This lecture concerns cytochrome c as the target of a small designed protein, the binder.
Target, cytochrome c: MLAIAVALSLGAGGRTPAAPSPRDRALLERGRMLVAYGSCNDCHTPGWRESDAFPAARWMTGTAIGFRGPWGTIYPTNVRLRFQQSTESDWLHEIATRAGHPPMKWTDLRALGLDDRRAIYRFIRSLGPAGAPAPRDVPPGREPATPYYDVNPQPAG
Binder, the starting baseline: RKYKEIFKEFIKNSDKPVLKFLLRRTKFQLKIYGNGSTSKKSKKRVKIKRKKAEEIYKLLKAALA

The predicted pose of the binder on its target:
Amino acid sequence: MLAIAVALSLGAGGRTPAAPSPRDRALLERGRMLVAYGSCNDCHTPGWRESDAFPAARWMTGTAIGFRGPWGTIYPTNVRLRFQQSTESDWLHEIATRAGHPPMKWTDLRALGLDDRRAIYRFIRSLGPAGAPAPRDVPPGREPATPYYDVNPQPAG
Amino acid sequence: RKYKEIFKEFIKNSDKPVLKFLLRRTKFQLKIYGNGSTSKKSKKRVKIKRKKAEEIYKLLKAALA
């Protein structure tokens, strides 16, 4: 739910937060749509593969269920915690510079214009922190200590 | 409103950079969902999600044509 207009009719002694502008609300909604349609939840939101959808409040917390493939076992990061520790500029820089490897392809985000890259950051940041850090990745050849999805290529039929 | 109808409206109003982003993401999603599931319940859901991603992929390809 994006309708967080905090219009306080009583400015009692302290500061009153400004209501989000229509532009700010539109940018947050834009970010929400890009995250949803950009398939970010498929990996970064626990349980997404086994359910239809969750409210945005549950989105993007990373997962302790690994994605096991030729790369070892990879854990999608808790983006909500990561964005508490990094800035919008850090995000734009990562998109511009990081190499993409399966399963996370940073280069896909480069197709977006700058305002849309900002919209993604602002939306996820607006959700606030939640959940715990994801486990560290496990290199190929080592058995993970966690459950995992097996995403190796399947044998031909 | 149905998801598919809302999605079609979104892509109709989207510029080509957004459509290319979504296409790349959906193509990657198809690869991930096409390769893996380890439980009976998970396999059924993954198959449903794969079919949805295939439909989305077709819609995006058409919009970019």
Every structure and every outcome described here is what a structure prediction model leads us to expect, not a measurement, and real binding may differ.

Q: Tyr33 lies on the binder's second helix, where it hydrogen-bonds to the target's Asp42 and rests against Asp42 and Arg49. What happens if Y33E puts a negative charge there?

A: The mutant ranks level with the baseline, which stays as it is. Glu33 gives up the hydrogen bond and only grazes the target's Arg49, Asp150 and Asn152. An acid could suit Arg49 but not the nearby acids Asp42 and Asp150, so the mixed surroundings may explain why nothing is gained.

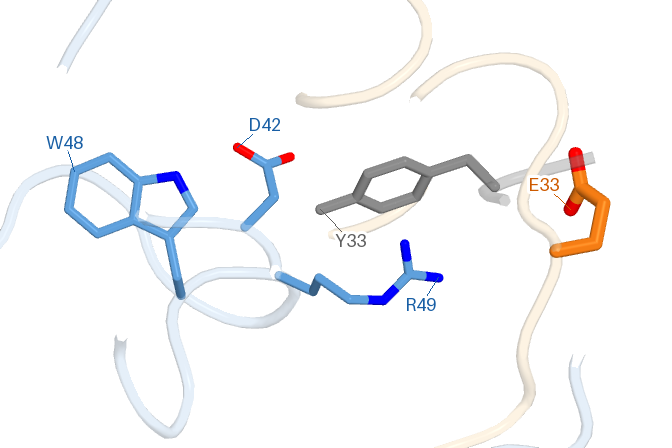
Y33E on the binder, with the target's Asp42, Trp48 and Arg49. These views use one predicted model apiece and draw its polar contacts as dashes; the description keeps to bonds found in a majority of the models.

Q: Ser42 sits on the binder's third helix, just touching the target's Glu50. Does the larger amide of S42N find more to hold?

A: The calculation sees no real difference, and the baseline is kept. Asn42 touches Glu50 as lightly as Ser42 did. Both side chains are polar and uncharged, and the extra size brings no new contact, which probably accounts for the flat result.

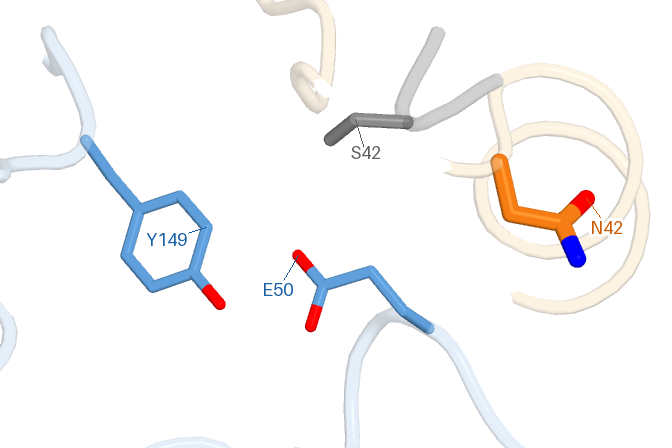
S42N on the binder, with the target's Glu50 and Tyr149.

Q: Now two replacements on the second helix arrive together, L22Y + N35F. Leu22 rests against the target's Tyr37, while Asn35 has no lasting contact with the target. Do two aromatic rings improve matters?

A: This mutant ranks lower, so neither replacement is carried forward. Yet the contacts grow: Tyr22 reaches the target's Leu34 as well as Tyr37, and Phe35 lies against Val151, with its backbone hydrogen-bonding to Arg49. The contacts do not explain the loss, and with both changes made at once, neither can be singled out.

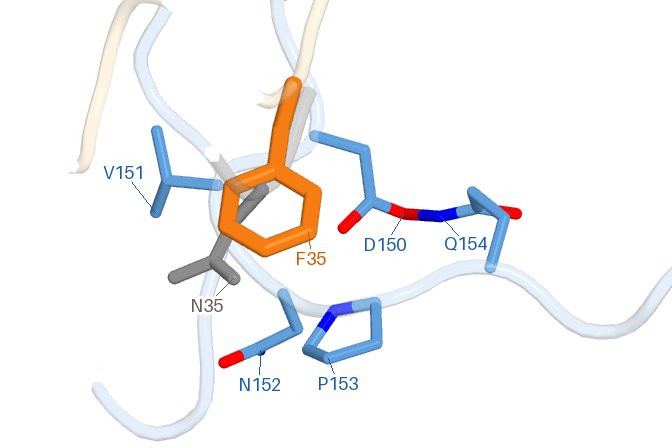
N35F on the binder, with the target's Asp150, Val151, Asn152, Pro153 and Gln154.

Q: Arg45, on the third helix, forms a salt bridge with the target's Asp52 and lies along Glu50. If R45Q removes the positive charge but keeps a polar side chain, is the salt bridge missed?

A: Apparently not: predicted binding is unchanged, and the baseline remains. Gln45 replaces the salt bridge with a hydrogen bond to Asp52, and it touches Ser51 as well as Glu50. A polar side chain that still engages the acid may be enough to make up for the lost charge.

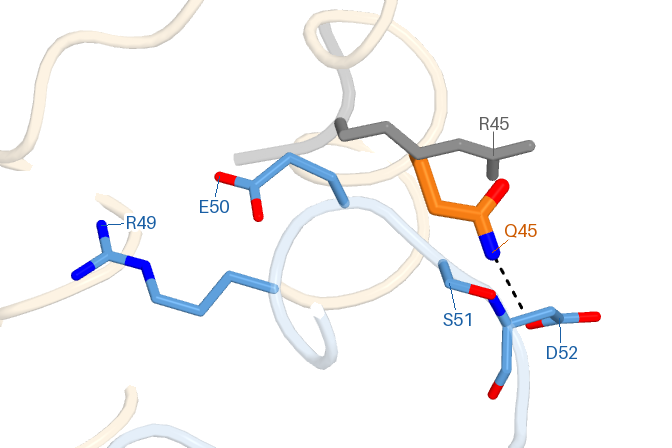
R45Q on the binder, with the target's Arg49, Glu50, Ser51 and Asp52.

Q: Return to Tyr33 in the baseline, with its hydrogen bond to the target's Asp42. Y33F keeps the ring and removes only the hydroxyl. How much was that hydroxyl worth?

A: Very little, by this calculation: the mutant holds the same rank and the baseline stands. Phe33 loses its contacts with Asp42 but still lies against the target's Arg49. Since neither the acid nor the plain ring shifts the ranking, the hydrogen bond to Asp42 seems dispensable here.

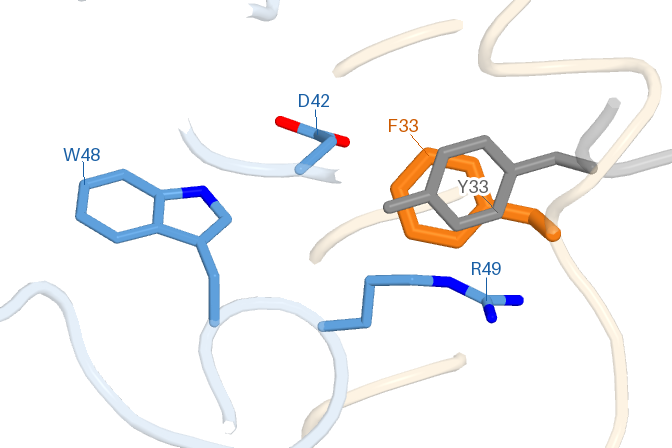
Y33F on the binder, with the target's Asp42, Trp48 and Arg49.

Q: Arg25, on the second helix, does two jobs. Its side chain hydrogen-bonds to the backbone of the target's Gly38, and its charge pairs with Asp108. What does the short, neutral side chain of R25S leave behind?

A: It leaves a design that ranks about the same, and the baseline is retained. Ser25 keeps the hydrogen bond to Gly38's backbone but loses Asp108 altogether. Elsewhere, the binder's Lys49 comes to rest against the target's Asp52. The surviving hydrogen bond may soften the loss of the salt bridge, though that is only an inference.

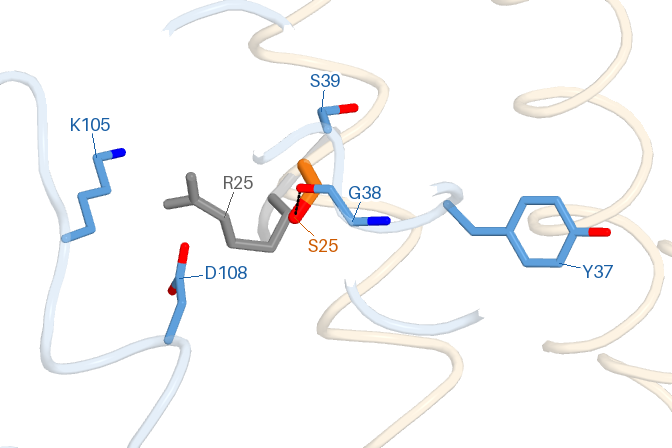
R25S on the binder, with the target's Tyr37, Gly38, Ser39, Lys105 and Asp108.

Q: Position 45 again, where the baseline's Arg45 pairs with the target's Asp52. R45L goes further than glutamine did, giving up polarity entirely. Can a greasy side chain live beside these acids?

A: It can, with no predicted change in binding; the baseline stays put. Leu45 loses the salt bridge but lies against the target's Glu50 and Ser51. Contact with the carbon-rich parts of those residues may offset the missing charge.

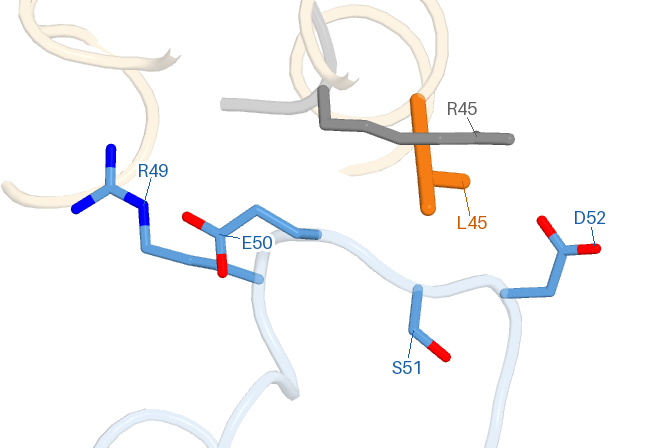
R45L on the binder, with the target's Arg49, Glu50, Ser51 and Asp52.

Q: Phe10, on the binder's first helix, rests against the target's Met33, Leu34 and Tyr37, a largely nonpolar patch. What should we expect when F10E places an acid there?

A: The modelled interface neither improves nor deteriorates overall, and the baseline is unchanged. Glu10 keeps only the contact with Met33. Meanwhile the binder's Phe21 picks up Leu34, which may partly compensate for the lost ring.

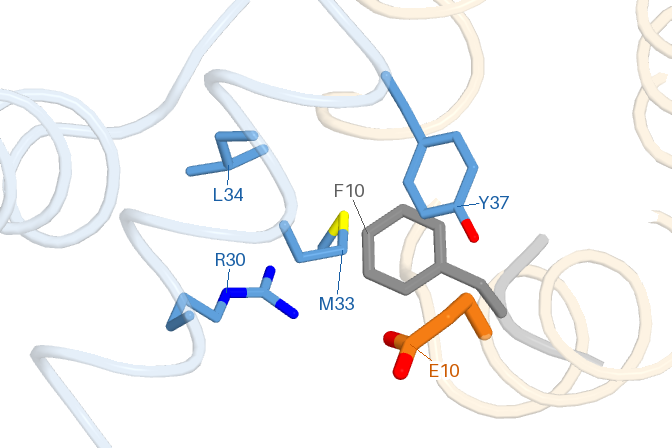
F10E on the binder, with the target's Arg30, Met33, Leu34 and Tyr37.

Q: Consider a pair, K31Y + R45F. Lys31, on the second helix, has no lasting contact with the target; Arg45, on the third, holds its salt bridge to Asp52. What do two aromatic side chains do at these places?

A: The mutant ranks higher and becomes the new baseline. Tyr31 now lies against the target's Val151, Pro153 and Gln154, while Phe45 covers Glu50, Ser51 and Asp52 without a salt bridge. The binder's Ile32 also reaches the target's Phe67. The added nonpolar contact is a likely reason, but the two replacements came together and the credit cannot be divided.

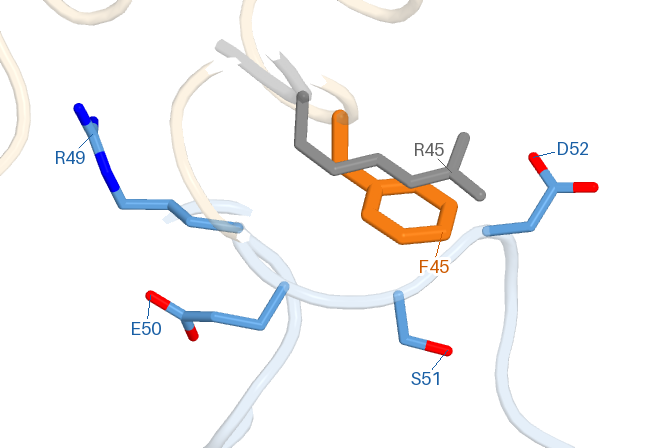
R45F on the binder, with the target's Arg49, Glu50, Ser51 and Asp52.

Q: On the second helix, Phe21 nestles among the target's Gly38, Asp108, Leu109 and Leu112. Would F21W, with a bigger aromatic ring, fill the site better?

A: The calculation is indifferent, so the baseline keeps its phenylalanine. Trp21 holds every one of those contacts and adds Ala111. Around it there is a trade: the binder's Phe10, Ser14 and Val18 gain contacts with the target's Leu34, Arg30 and Leu112, while Tyr3 loses Tyr37 and both Arg24 and Arg25 stop resting against Asp108. These gains and losses may roughly cancel.

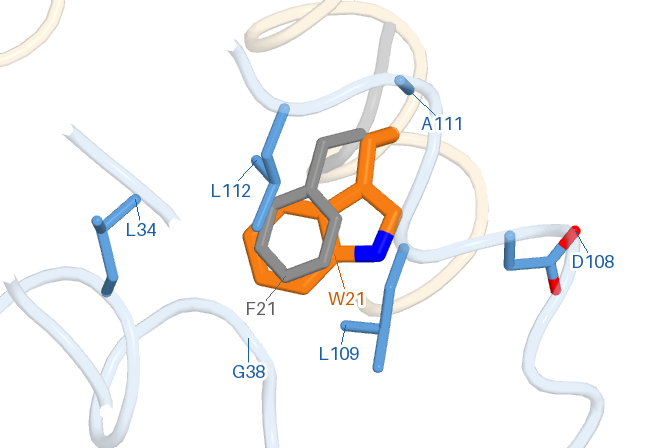
F21W on the binder, with the target's Leu34, Gly38, Asp108, Leu109, Ala111 and Leu112.

Q: The opposite move is to shrink that side chain. F21A + I32V trims two residues of the second helix: Phe21, and Ile32, which rests against the target's Phe67 and Val151. Can the interface spare the bulk?

A: This pair is predicted to diminish binding, and it is dropped. Ala21 merely brushes the target's Asp108 and Ala111. Val32 keeps its backbone hydrogen bond to Arg49 but loses Phe67 and Val151, and the binder's Arg25 loses its salt bridge with Asp108. Lost nonpolar contact is a reasonable explanation, although this mutant alone cannot say which replacement matters more.

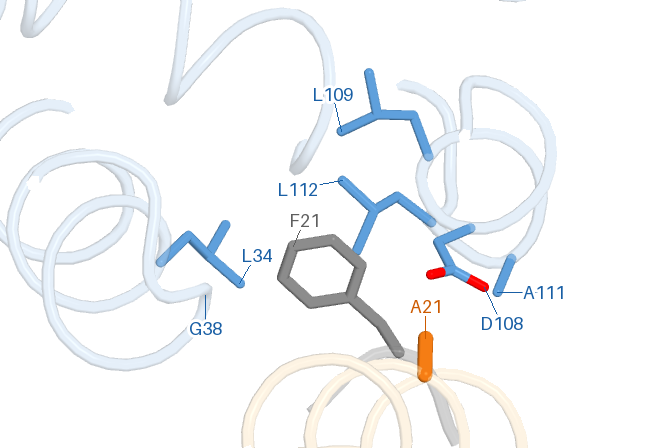
F21A on the binder, with the target's Leu34, Gly38, Asp108, Leu109, Ala111 and Leu112.

Q: Arg1 sits in the loose start of the binder's chain, with no lasting contact with the target. Does R1Q, which removes its charge, matter at all?

A: Hardly: the ranking is about the same, and the baseline goes on unaltered. Gln1 has no lasting partner on the target either. The binder's Ile32 does lose its contact with Phe67, a shift that the contacts at position 1 do not explain.

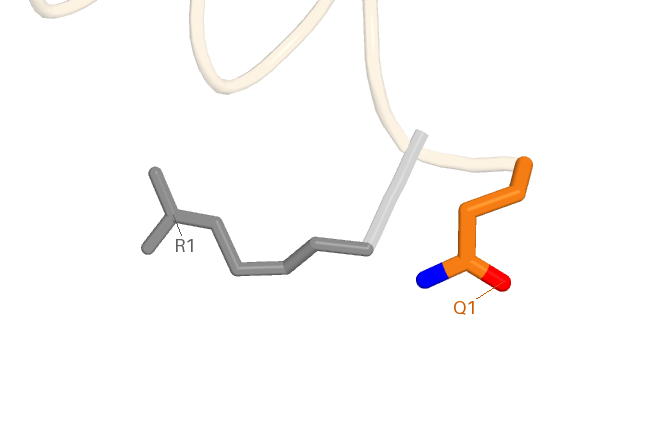
R1Q on the binder, drawn with the old binder laid over the new pose and no target residue near enough to show.

Q: In the baseline, Arg25 still joins Gly38's backbone and Asp108 on the target. R25K preserves the positive charge but changes the group that carries it. Is charge alone sufficient?

A: The calculation disfavors this one, and arginine stays in the baseline. Lys25 keeps the salt bridge with the target's Asp108 and still lies against Gly38, but its hydrogen bond to Gly38's backbone is gone. That missing bond is the clearest local loss and may be the reason.

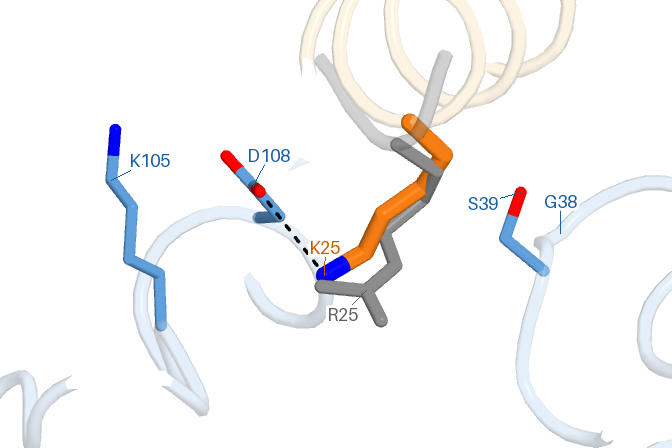
R25K on the binder, with the target's Gly38, Ser39, Lys105 and Asp108.

Q: Val46, on the third helix, rests against the target's Arg49. V46E offers that arginine an opposite charge. Does the new partnership pay?

A: Not measurably in the prediction; the two designs rank alike and the baseline is kept. Glu46 does form a salt bridge with Arg49 while still lying against it. However, the binder's Ile32 loses the target's Phe67, so the new charge pairing may be offset by lost nonpolar contact.

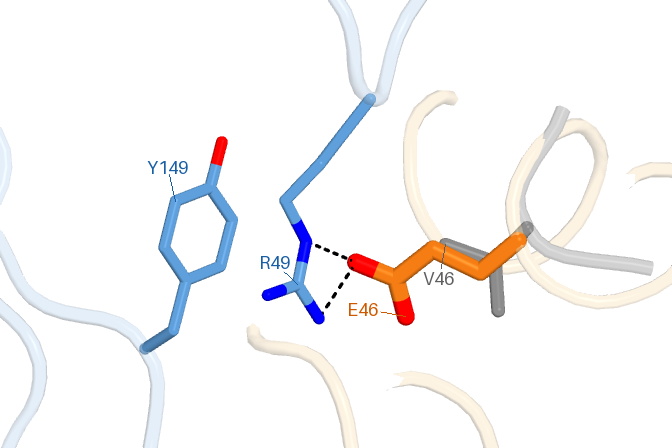
V46E on the binder, with the target's Arg49 and Tyr149.

Q: What if both of the baseline's newer aromatics are replaced at once? Y31E + F45I exchanges Tyr31, which touches the target's Val151, Pro153 and Gln154, for an acid, and Phe45, which covers Glu50, Ser51 and Asp52, for a smaller greasy side chain.

A: The modelled interface deteriorates, so both aromatics remain. Glu31 only skims the target's Gln154, and Ile45 loses Asp52. The binder's Gln29 also lets go of Ser39, and Ile32 of Phe67. Reduced aromatic contact may account for the drop, but the pair does not show which position costs more.

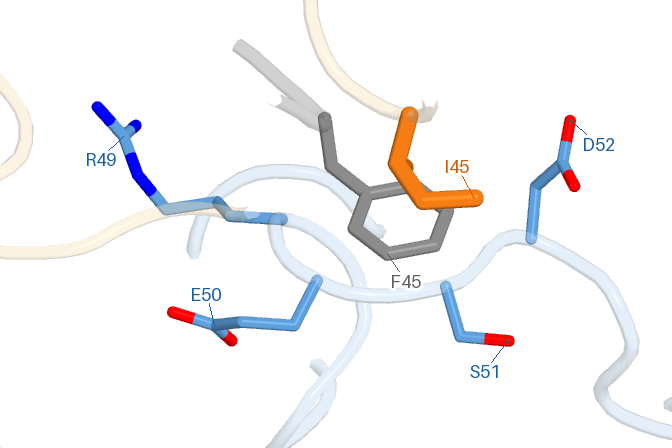
F45I on the binder, with the target's Arg49, Glu50, Ser51 and Asp52.

Q: I32V now comes by itself, on the same baseline that carried it together with F21A. Ile32 has a backbone hydrogen bond to the target's Arg49 and contacts with Phe67 and Val151. Does removing one carbon hurt?

A: On its own it leaves the ranking about where it was, and isoleucine stays in the baseline. Val32 just touches Arg49, and the binder's Tyr33 loses its hydrogen bond to Asp42, while Lys41 gains contact with Glu50. Because this replacement alone costs so little, the earlier loss points mainly to F21A.

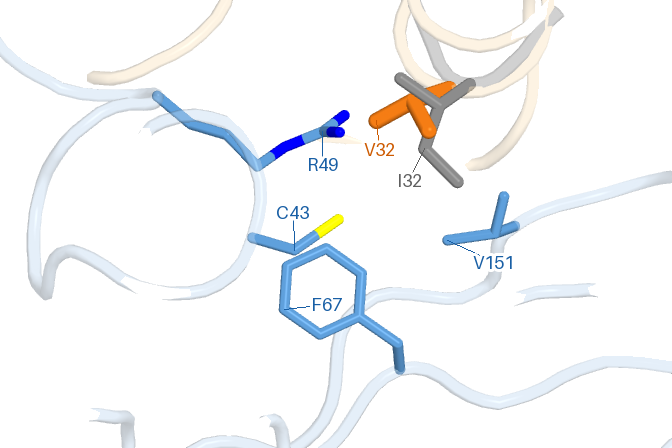
I32V on the binder, with the target's Cys43, Arg49, Phe67 and Val151.

Q: Gly36 lies in the loop between the second and third helices and has only slight contact with the target's Asp150. G36M gives this bare position a long, flexible, nonpolar side chain. What can it reach?

A: It reaches a good deal, and the mutant ranks higher, becoming the baseline. Met36 lies against the target's Arg49, Phe67, Tyr149 and Val151. Nearby, the binder's Asn35 and Ser37 form backbone hydrogen bonds with Asn152, Arg49 and Asp150, though Ile32 loses Phe67 and Tyr33 loses its contacts with Asp42 and Arg49. Filling a largely nonpolar site plausibly drives the gain.

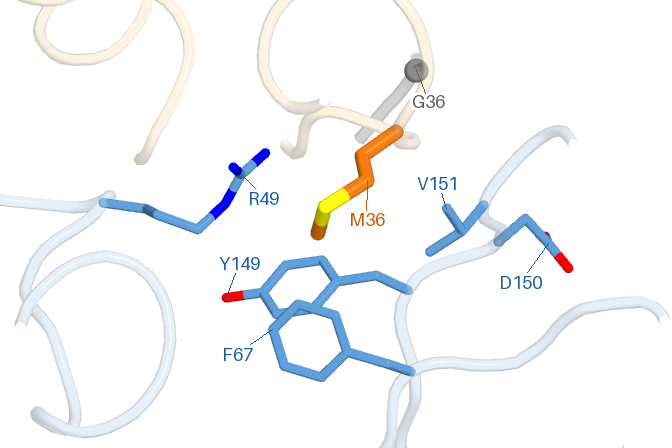
G36M on the binder, with the target's Arg49, Phe67, Tyr149, Asp150 and Val151.

Q: Position 25 once more, in this newer baseline. R25Q keeps a polar side chain capable of hydrogen bonding but drops the charge that pairs with the target's Asp108. Is the reverse of the lysine experiment any kinder?

A: No, it too ranks lower, and Arg25 is retained. Gln25 keeps the hydrogen bond to Gly38's backbone but loses Asp108. Further away, the binder's Tyr31 loses Val151, Ser37 its backbone bond to Arg49, and Lys41 its contact with Glu50. The missing salt bridge may contribute, but serine lost it too without falling in rank, so it cannot be the whole story.

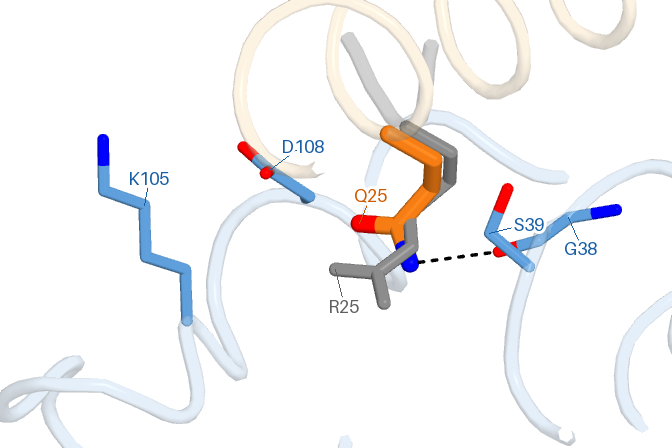
R25Q on the binder, with the target's Gly38, Ser39, Lys105 and Asp108.

Q: Ile6, on the binder's first helix, only lightly touches the target's Tyr37. I6E swaps this greasy side chain for an acid, with both a base and an acid of the target close by. Which influence prevails?

A: The replacement is predicted to boost binding, and it joins the baseline. Glu6 forms a salt bridge with the target's Arg32, hydrogen-bonds to Tyr37 and rests against Met33, despite sitting near the like charge of Glu29. Phe10 shifts from Tyr37 to Arg30 and Leu34, Arg25 gains a backbone hydrogen bond to Ser39, and Tyr31 loses Val151. The new polar partners probably outweigh the repulsion.

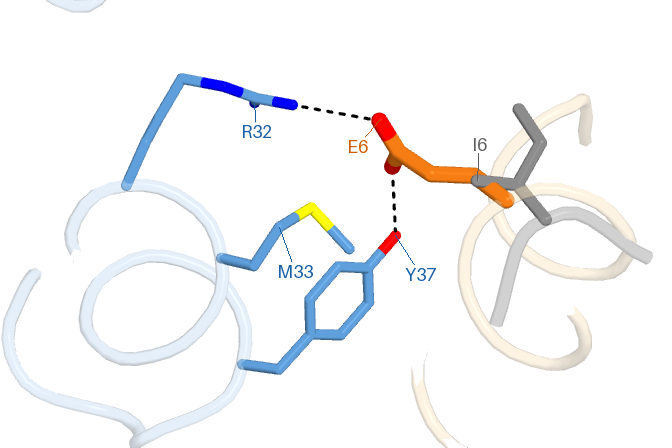
I6E on the binder, with the target's Arg32, Met33 and Tyr37.

The last baseline is the best design overall. It carries K31Y + R45F + G36M + I6E and ranks far higher than the start.
Final binder: RKYKEEFKEFIKNSDKPVLKFLLRRTKFQLYIYGNMSTSKKSKKFVKIKRKKAEEIYKLLKAALA

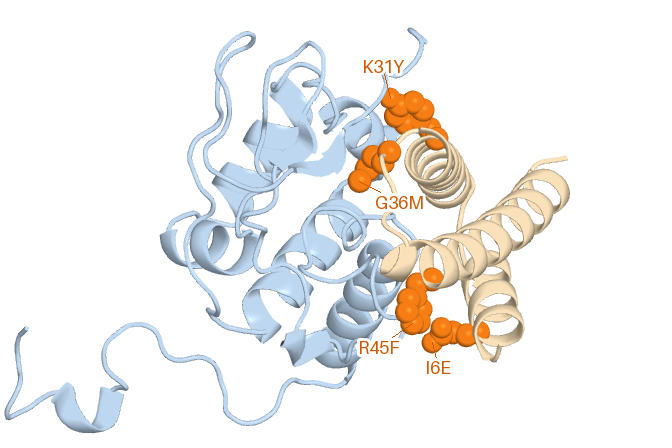
The whole final complex, with the target in pale blue, the binder in pale orange and the side chains that differ from the start as orange spheres.

Q: What, then, does this target want from a binder?

A: The predictions favor a broad nonpolar contact with a few well-placed polar partners. At position 21, a large aromatic suits the target's Leu109 and Leu112: phenylalanine and tryptophan rank alike, while alanine appears costly. At 36, a long nonpolar side chain suits the site formed by Phe67, Tyr149 and Val151. Aromatics at 31 and 45 are favored as a pair, reaching Pro153 and Gln154 on one side and Glu50 to Asp52 on the other, but their separate shares are unknown.

Charge needs a specific partner. At position 6, an acid is favored because it can meet Arg32 and Tyr37. At 25, arginine is the safest choice, since it serves both Gly38's backbone and Asp108; lysine and glutamine each rank lower, although serine, tried in the starting design, does not. Positions 10, 32, 33, 42 and 46 tolerate the replacements tried, so they offer little leverage.

What to avoid is hollowing out position 21, or giving up the aromatics at 31 and 45 together. More contacts are no guarantee either: L22Y + N35F adds several and still ranks lower.